Antibody Fv design against an Enterococcus DUF1064 protein

The target was a DUF1064 domain-containing protein from Enterococcus.

Target sequence: VTIDCYTFDSQKEANFYKKFVKNCGLPFEVHPRFKLTELTPTADGIGKISAIAYSPDFIIKNLDGSWRHVIDIKNSFGVYGIDQSVKLRFRLFALRYGHPVEAIVVRARYFKVITQGVTKPLNEKRPFITDNFDYEW

Starting Fv, numbered sequentially along each chain: VH: EVKLVESGGGLVKPGGSLKLSCAASGFPIFQFYLSWVRQSPEKRLEWVAEVDRSDSTKYYPDTVTGRFTISRDNAKNILYLEMSSLRSEDTAMYYCTRQFYSASYGRLSVYWGQGTLVTVSA VL: DILLTQSPASLSASVGETVTITCRASENKPKLVAWYQQKQGKSPQLLVYNHPRLAEGVPSRFSGSGSDTQFSLKINTLQPEDFGTYYCQHVKHNKSTFGGGTKLEIK

Folding the sequences together gives this model.
Amino acid sequence: VTIDCYTFDSQKEANFYKKFVKNCGLPFEVHPRFKLTELTPTADGIGKISAIAYSPDFIIKNLDGSWRHVIDIKNSFGVYGIDQSVKLRFRLFALRYGHPVEAIVVRARYFKVITQGVTKPLNEKRPFITDNFDYEW
Amino acid sequence: EVKLVESGGGLVKPGGSLKLSCAASGFPIFQFYLSWVRQSPEKRLEWVAEVDRSDSTKYYPDTVTGRFTISRDNAKNILYLEMSSLRSEDTAMYYCTRQFYSASYGRLSVYWGQGTLVTVSA
Amino acid sequence: DILLTQSPASLSASVGETVTITCRASENKPKLVAWYQQKQGKSPQLLVYNHPRLAEGVPSRFSGSGSDTQFSLKINTLQPEDFGTYYCQHVKHNKSTFGGGTKLEIK
């Protein structure tokens, strides 16, 4: 799905962009790519260990350009929505960049947010639920 | 307080090389694109290099492509500019900048260092 | 490449006056013009981006406008701290071009 010259993997991402990100009043990025590990030679020098990369759906920024939210839109929080490889990427992202990803599940009148890749003080185990999309953008 | 401090400037002969450094503090460097902008003695500003957050994608104008190399060491909070095959027109004050990037607004140099002077003359 | 032509190259004005500086682009690429102020002996500072938006901390006496290929920076009620050199910048994609500058001097 292509909107405003961005290509989204799903209609849910496109709808989230149109409804929330485009008009939030803050600077943002769409589908930025991040390196999580480097392409690295094997110890014998014959082969190379593949790099790992990750692209969240959005970064919302404060007016000074610092990161406010790193957002990944998901269908659900269970194993069908977030598999183990995605969980590992969330953890690696938080480790390398020092800013956790917020996984967001969108519903008709609200969305649910769980911070990923972090310990209990930041990850409450239950989703933060927006009342009528009341989210601190 | 965002702080960017350049060093490594000096006098070099044409054809020579220099490596500039920019020490960054007061912000999480890994969140930002970083760049170098130079100001000639005639007060003209020219962007000369930009690097992404992971030191993987690098951008240069035609005026310096092949001669300048930008790199960053996020562990040490340092940005570098390696300059080779220097010419008299490279004489300038070189500023390190933190880029404000937005899909809507492009790349803007919001925070600048004080600069380090590079003079290229016989 | 997009060429930016600033005018005037220099301007004398008194405190309290209102001045306008212009920047003309060689191509029709609106929305991607930013303005910087450089005070003597200092590095440039962002004033205006995406041409009505003010950078954080910039007084409301500064305003940016423009369309198509013509962009303006207006400074209402000049203050002593406003004298210096002003630059426009085109900031699209991985290419960036600065205007030649406008020196604003006290009369």
């Amino acid at each position: 799905v292509t909107i405003d010259c961005y290509t989204f993997d799903s209609q849910k991402e496109a709808n989230f962009y149109k409804k929330f990100v485009k008009n939030c009043g803050l600077p943002f990025e769409v589908h930025p790519r991040f390196k999580l590990t480097e392409l690295t030679p094997t110890a014998d020098g014959i082969g190379k260990i593949s790099a790992i990369a990750y692209s969240p759906d959005f970064i919302i920024k404060n007016l000074d350009g610092s990161w406010r939210h790193v957002i990944d839109i998901k269908n659900s929080f269970g194993v069908y929505g977030i598999d183990q490889s995605v969980k590992l990427r969330f953890r690696l992202f938080a480790l390398r960049y020092g800013h956790p990803v917020e996984a967001i599940v969108v519903r008709a009148r609200y969305f649910k947010v769980i911070t990923q890749g972090v310990t209990k003080p930041l990850n409450e185990k239950r989703p933060f639920i927006t009342d009528n999309f009341d989210y601190e953008w | 307080e965002v702080k960017l401090v350049e060093s490594g400037g000096g006098l070099v002969k044409p054809g020579g090389s220099l490596k500039l450094s920019c020490a960054a503090s007061g912000f999480p460097i890994f969140q930002f694109y970083l760049s170098w902008v130079r100001q000639s003695p005639e007060k003209r500003l020219e962007w000369v290099a930009e690097v992404d957050r992971s030191d993987s994608t690098k951008y240069y104008p035609d005026t310096v492509t092949g001669r300048f190399t930008i790199s960053r060491d996020n562990a040490k909070n340092i940005l570098y500019l390696e300059m080779s095959s220097l010419r008299s027109e490279d004489t300038a004050m070189y500023y390190c900048t933190r880029q404000f990037y937005s899909a809507s607004y492009g790349r803007l140099s919001v925070y600048w260092g004080q600069g380090t002077l590079v003079t290229v003359s016989a | 490449d997009i060429l930016l032509t600033q005018s005037p190259a220099s301007l004398s004005a008194s405190v309290g006056e209102t001045v306008t500086i212009t920047c003309r682009a060689s191509e029709n690429k609106p929305k991607l013009v930013a303005w910087y102020q450089q005070k003597q002996g200092k590095s440039p500072q962002l004033l205006v981006y995406n041409h009505p938006r003010l950078a954080e901390g910039v007084p409301s006496r500064f305003s940016g406008s423009g369309s198509d290929t013509q962009f303006s920076l207006k400074i209402n009620t000049l203050q002593p701290e406003d004298f210096g050199t002003y630059y426009c910048q085109h900031v699209k994609h991985n290419k960036s071009t600065f205007g030649g500058g406008t020196k604003l001097e006290i009369k």

None of these antibodies was made or assayed, and every structure and outcome is a prediction.

Round 1 made VH Gln99→Ile + Val110→Thr in CDR-H3, where neither residue had a steady target contact. The result was a predicted gain, and the variant became the parent. Neither new residue engaged the target, though VH Ser56 now lay against target Lys35. The benefit may have come indirectly, through loop shape.

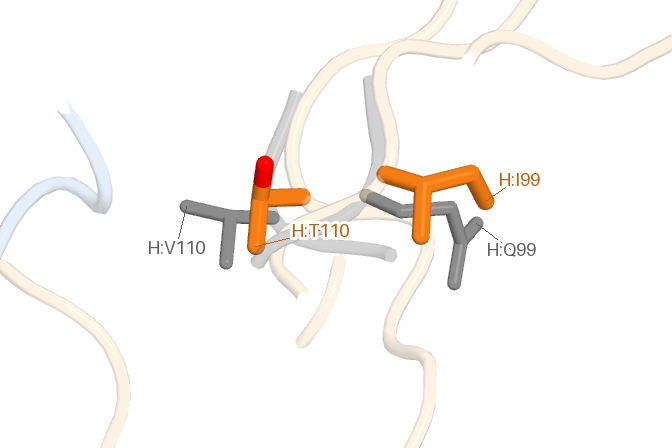
VH Gln99→Ile + Val110→Thr, with old side chains gray and new ones orange; target residues, blue in close-ups, are too distant to appear. Here and below, any dashes link polar atoms that lie close in one sampled model; the text follows the consensus of the predictions, so the two can differ.

Round 2 tried VH Phe32→Ser + Arg98→Phe. Phe32 had rested on target Gly65 and Ser66, and Arg98 had hydrogen-bonded to the backbone of target Asp64. The calculation strongly disfavored the pair. No reliable pose emerged, possibly because both holds on this target loop were removed together.

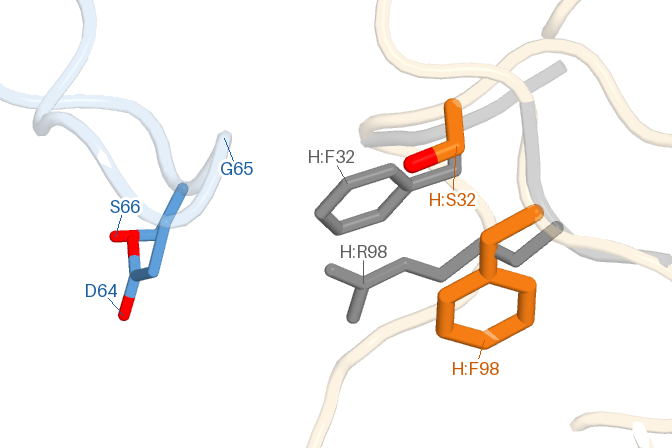
VH Phe32→Ser + Arg98→Phe beside target Asp64, Gly65 and Ser66.

Round 3 combined VH Gln31→Leu + Phe32→His + Arg53→Lys. Gln31 had packed against and hydrogen-bonded to target Trp67, next to Phe32 on target Gly65 and Ser66. Arg53 had formed a salt bridge with target Glu29 and touched target Phe34 and Trp67. The variant was predicted to bind far worse. It could not be placed with confidence, and no single replacement could be blamed.

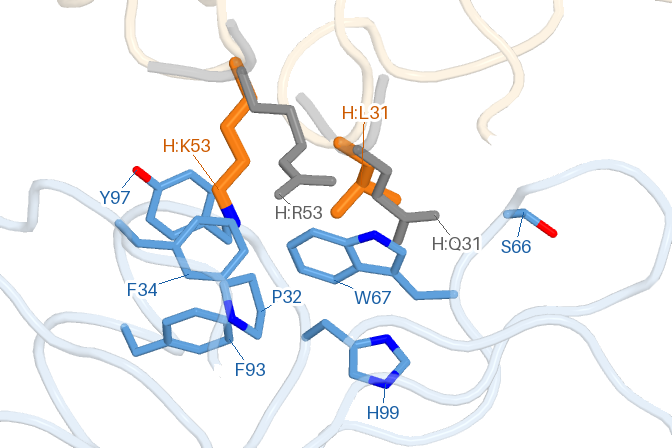
VH Gln31→Leu + Arg53→Lys laid onto the parent's pose, near target Phe34, Trp67 and Tyr97.

Round 4 introduced VH Phe30→Leu + Gln31→Ile, replacing the ring on target Tyr97 and Gly98 and the partner of target Trp67. By the model, this design was less likely to bind. Its pose was uncertain, but isoleucine's inability to form a side-chain hydrogen bond may have contributed.

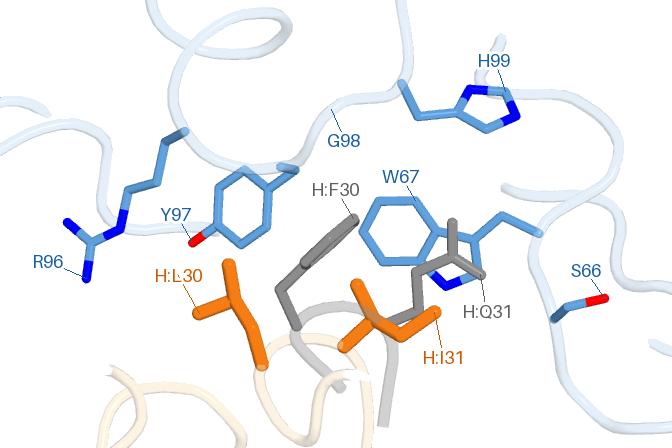
VH Phe30→Leu + Gln31→Ile near target Trp67, Tyr97 and Gly98.

Round 5 made VH Gln31→Met + Phe100→Gln. Gln31 had held target Trp67, and Phe100 had covered target Pro27 and Gly65. Predicted binding was about unchanged, so the parent stayed. Met31 touched target Ser66 and Trp67 without the old hydrogen bonds, while Gln100 bonded to the backbone of target Leu63 and VH Ser102 to that of target Phe28. Gains and losses may have cancelled.

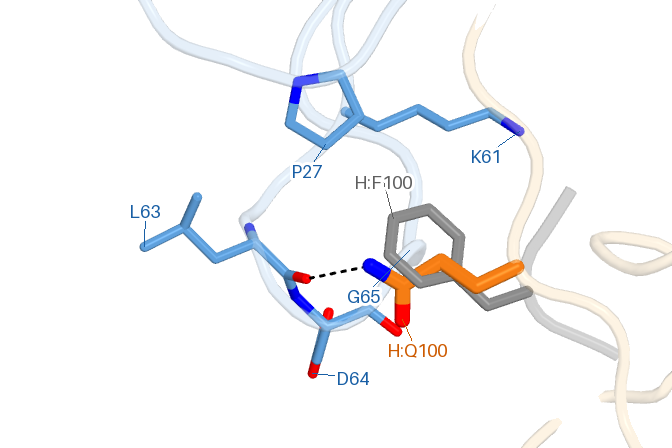
VH Phe100→Gln among target Pro27, Leu63, Asp64 and Gly65.

Round 6 tested VH Phe32→His alone, at the contact with target Gly65 and Ser66. It was inferior by the score. Histidine only grazed those residues, and VH Gln31 lost its bond to the backbone of target Trp67. The larger, nonpolar phenyl ring probably fitted better over the backbone that glycine leaves exposed, steadying its neighbor too.

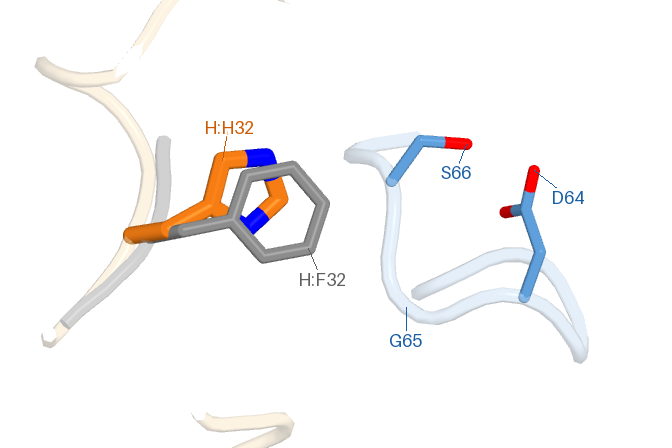
VH Phe32→His beside target Asp64, Gly65 and Ser66.

Round 7 tried VH Phe30→Met + Ser54→Leu + Ser56→Tyr. Phe30 had touched target Tyr97 and Gly98, the Ser54 backbone had bonded to target Arg96, and Ser56 had met target Lys35. A large predicted loss followed, with no dependable pose. Putting bulky groups in place of both serines may have crowded CDR-H2.

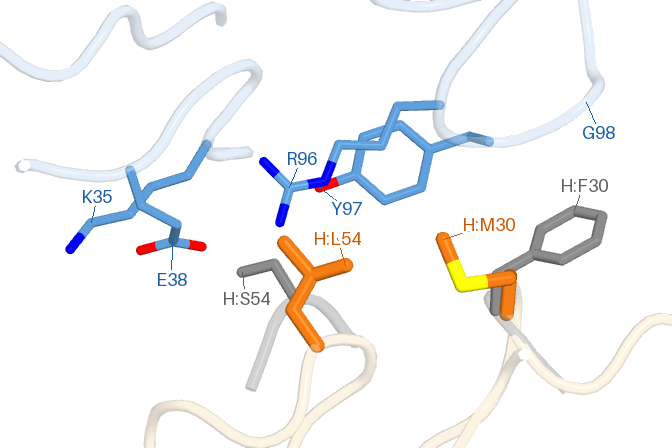
VH Phe30→Met + Ser54→Leu near target Lys35, Arg96 and Tyr97.

Round 8 combined VH Arg53→Gln + VH Ser102→Thr + VL His51→Ala. Arg53 had paired with target Glu29, Ser102 had touched target Pro27, and His51 had no lasting contact. The calculation disfavored the set. Thr102 still met target Pro27, but VH Tyr105 no longer did. Gln53 traded the salt bridge for a hydrogen bond and left target Trp67, which could explain part of the loss.

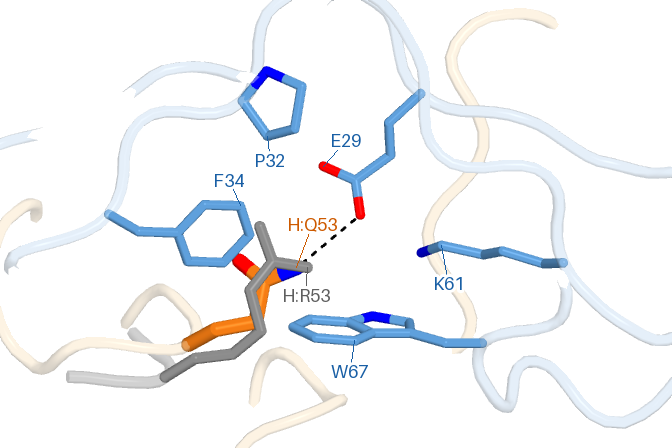
VH Arg53→Gln among target Glu29, Phe34, Lys61 and Trp67.

Round 9 made VH Phe32→Ser + Phe100→Ile + Tyr105→Val, exchanging rings that together had covered target Pro27, Gly65 and Ser66. The design was much less likely to bind, by the model, and its placement was unresolved. Round 6 made the loss of Phe32 a plausible contributor.

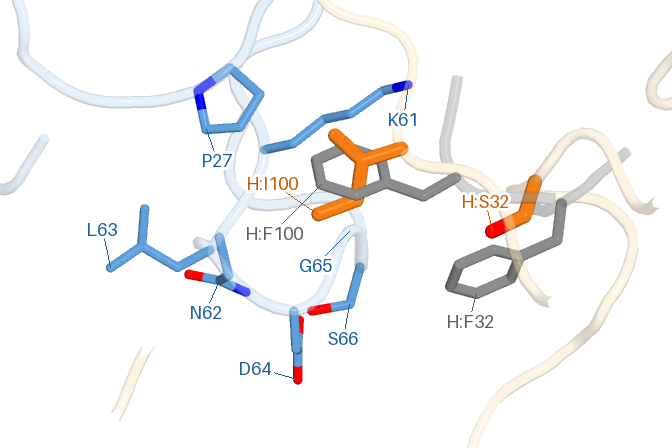
VH Phe32→Ser + Phe100→Ile near target Pro27, Gly65 and Ser66.

Round 10 introduced VH Phe32→Leu + Phe100→Tyr, where both old rings had met target Gly65. The pair was far inferior by the score. With no trustworthy pose, the contacts could not explain the result.

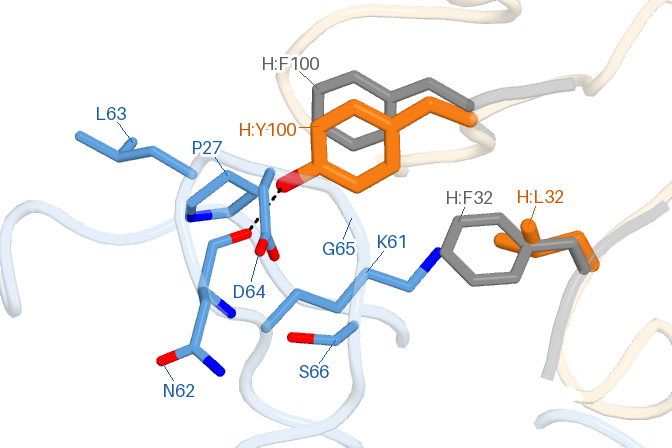
VH Phe32→Leu + Phe100→Tyr near target Pro27, Asp64 and Gly65.

Round 11 tried VH Gln31→Ile + Phe100→Tyr, altering the contacts with target Trp67 and with target Pro27 and Gly65. It was predicted to bind far worse and gave no convincing pose. Each replacement had appeared in an earlier disfavored pair, but neither was tested alone.

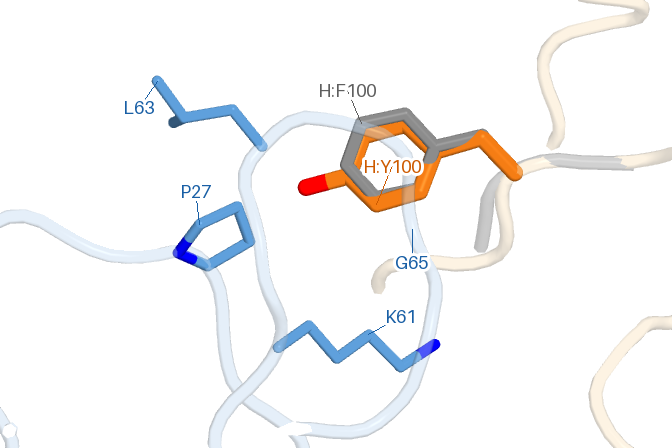
VH Phe100→Tyr laid onto the parent's pose, near target Pro27, Lys61, Leu63 and Gly65.

Round 12 combined VH Ser56→Ile + VH Ser104→Asn + VL Pro30→Asp. Only Ser56 had a steady partner, target Lys35. The calculation favored the variant, which became the parent. Ile56 kept that contact, and VL Asp30 made none. Asn104 lay against target Phe28 and hydrogen-bonded to the backbone of target Leu26 and Phe28. Its amide, reaching farther than serine's hydroxyl, offered a possible explanation, though its effect was not isolated.

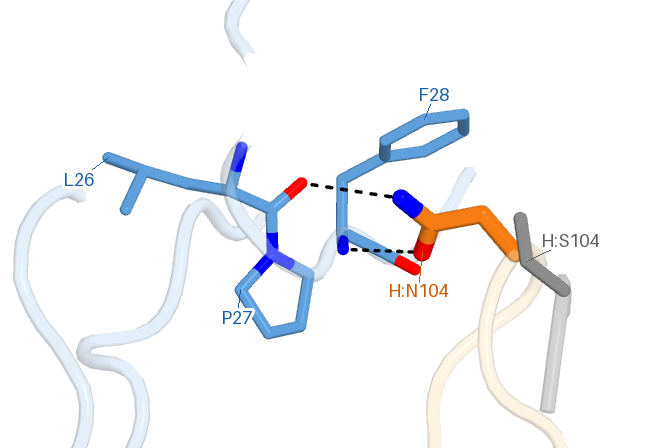
VH Ser104→Asn beside target Leu26, Pro27 and Phe28.

Round 13 tested VH Phe100→Ser alone. In this parent the ring had touched target Pro27, Leu63, Asp64 and Gly65. The replacement brought a predicted gain and was carried forward. Serine scarcely reached target Gly65, so added contact did not explain it. A small polar residue may have let CDR-H3 settle more easily against the target loop.

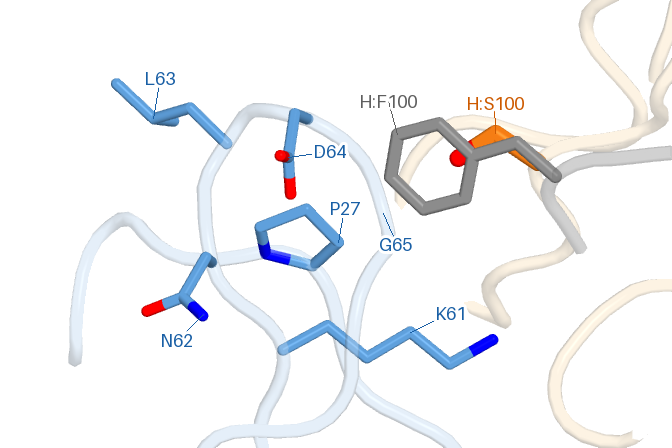
VH Phe100→Ser among target Pro27, Leu63, Asp64 and Gly65.

Round 14 made VH Arg53→Asp + Ser54→Gly + Thr57→Asn. Arg53 had bridged to target Glu29 but also sat near the positive target Lys61. Ser54 had brushed target Tyr97, and Thr57 had no stable contact. The variant was superior by the score and became the parent. Asp53 stayed on target Phe34, although close to the like charge of target Glu29, and Asn57 remained unengaged. Gly54 made a backbone-to-backbone hydrogen bond with target Lys35, which also gained a hydrogen bond and a salt bridge with VH Asp55. Glycine's flexibility may have allowed a fit that outweighed the lost arginine pairing.

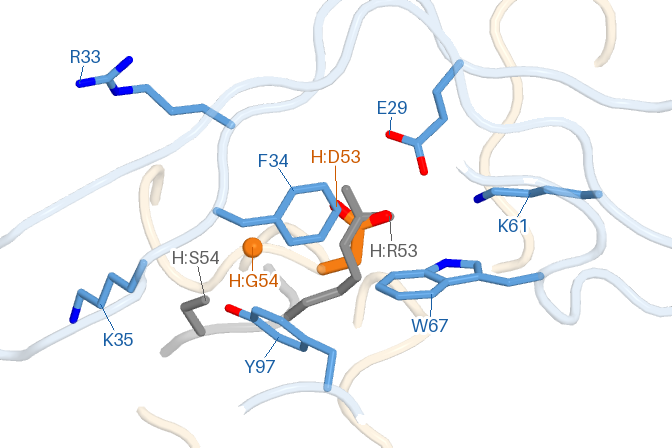
VH Arg53→Asp + Ser54→Gly near target Glu29, Phe34, Lys35 and Lys61.

Round 15 introduced VH Phe30→Val + Tyr101→Ala. Phe30 had leaned on target Trp67 and Tyr97, while Tyr101 had touched target Glu29 and bonded through its backbone to target Lys61. The pair was predicted to bind better and was kept. Val30 still met target Tyr97, and Ala101 retained the backbone bond. VH Asp53 gained a salt bridge with target Lys61 and contact with target Trp67, and the VH Gly54 backbone bonded to target Tyr97. Less bulk perhaps let CDR-H2 seat more closely.

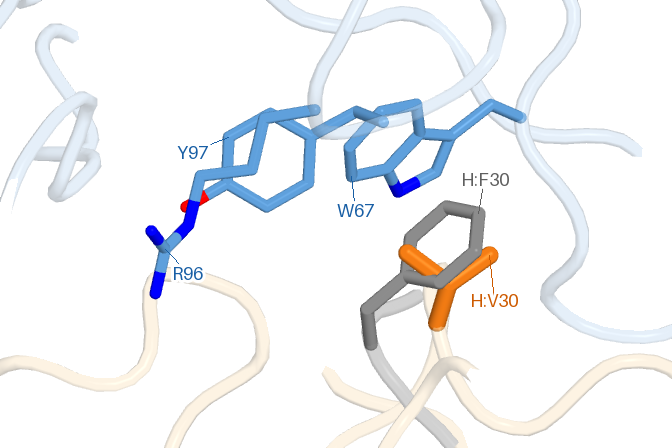
VH Phe30→Val beside target Trp67, Arg96 and Tyr97.

Round 16 tried VH Ser102→Tyr + Tyr105→Arg, where both old residues had rested on target Pro27. The outcome was a large predicted loss, and the parent stayed. Tyr102 found no steady partner, and Arg105 bonded to the backbone of target Asp4. VH Ala101 and Asn104 lost their hydrogen bonds to the target, suggesting that CDR-H3 had been displaced.

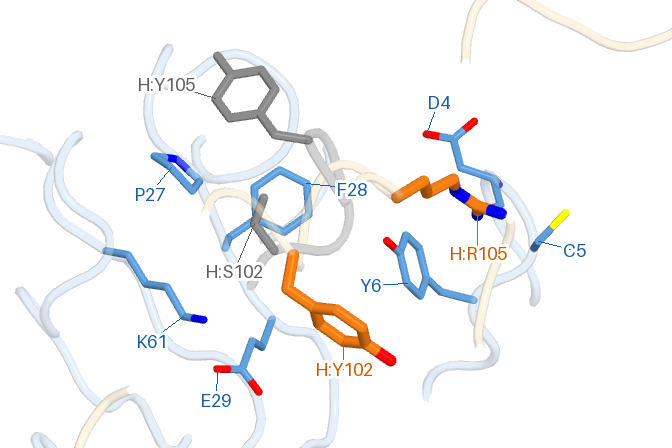
VH Ser102→Tyr + Tyr105→Arg near target Asp4, Pro27, Phe28 and Lys61.

The best design came from round 15 and carried the replacements of rounds 1, 12, 13, 14 and 15. It was predicted to bind far better than the start, with a confidently modelled interface.

Final Fv: VH: EVKLVESGGGLVKPGGSLKLSCAASGFPIVQFYLSWVRQSPEKRLEWVAEVDDGDINKYYPDTVTGRFTISRDNAKNILYLEMSSLRSEDTAMYYCTRISASANYGRLSTYWGQGTLVTVSA VL: DILLTQSPASLSASVGETVTITCRASENKDKLVAWYQQKQGKSPQLLVYNHPRLAEGVPSRFSGSGSDTQFSLKINTLQPEDFGTYYCQHVKHNKSTFGGGTKLEIK

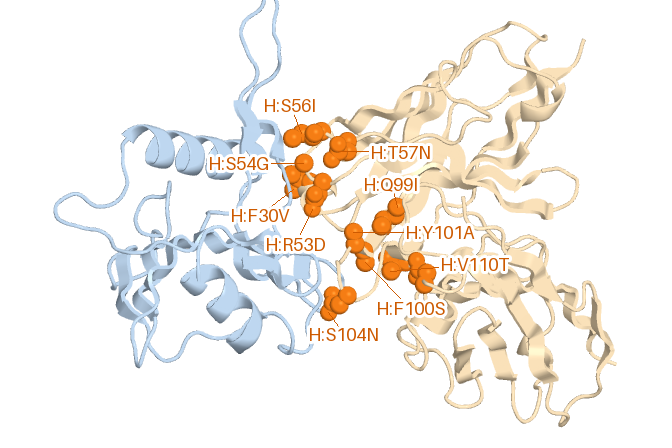
The final complex, with the target pale blue, the binder pale orange and side chains that differ from the start as orange spheres.

Overall, the predictions favored an interface carried by VH and rich in hydrogen bonds to the target's backbone. In CDR-H1 they favored Gln31 against target Trp67 and a phenyl ring at position 32 over target Gly65 and Ser66, while valine sufficed at 30. In CDR-H2 they favored, in combination, acidic Asp53 near target Lys61, flexible Gly54, acidic Asp55 by target Lys35 and Arg96, and hydrophobic Ile56 along target Arg33 to Lys35. The preferred CDR-H3 had Arg98 and Ser100 bonding to the backbone of target Asp64, small residues from 100 to 103, an amide at 104 for the backbone of target Leu26 and Phe28, and Tyr105 on target Pro27.

The calculation disfavored every variant lacking VH Phe32. It also disfavored designs with branched hydrophobic residues at VH 31, tyrosine or isoleucine at VH 100, leucine at VH 54, or tyrosine at VH 102 with arginine at 105, though these were seen only alongside other replacements. At several positions, the predictions preferred a small side chain to a larger one that touched more of the target.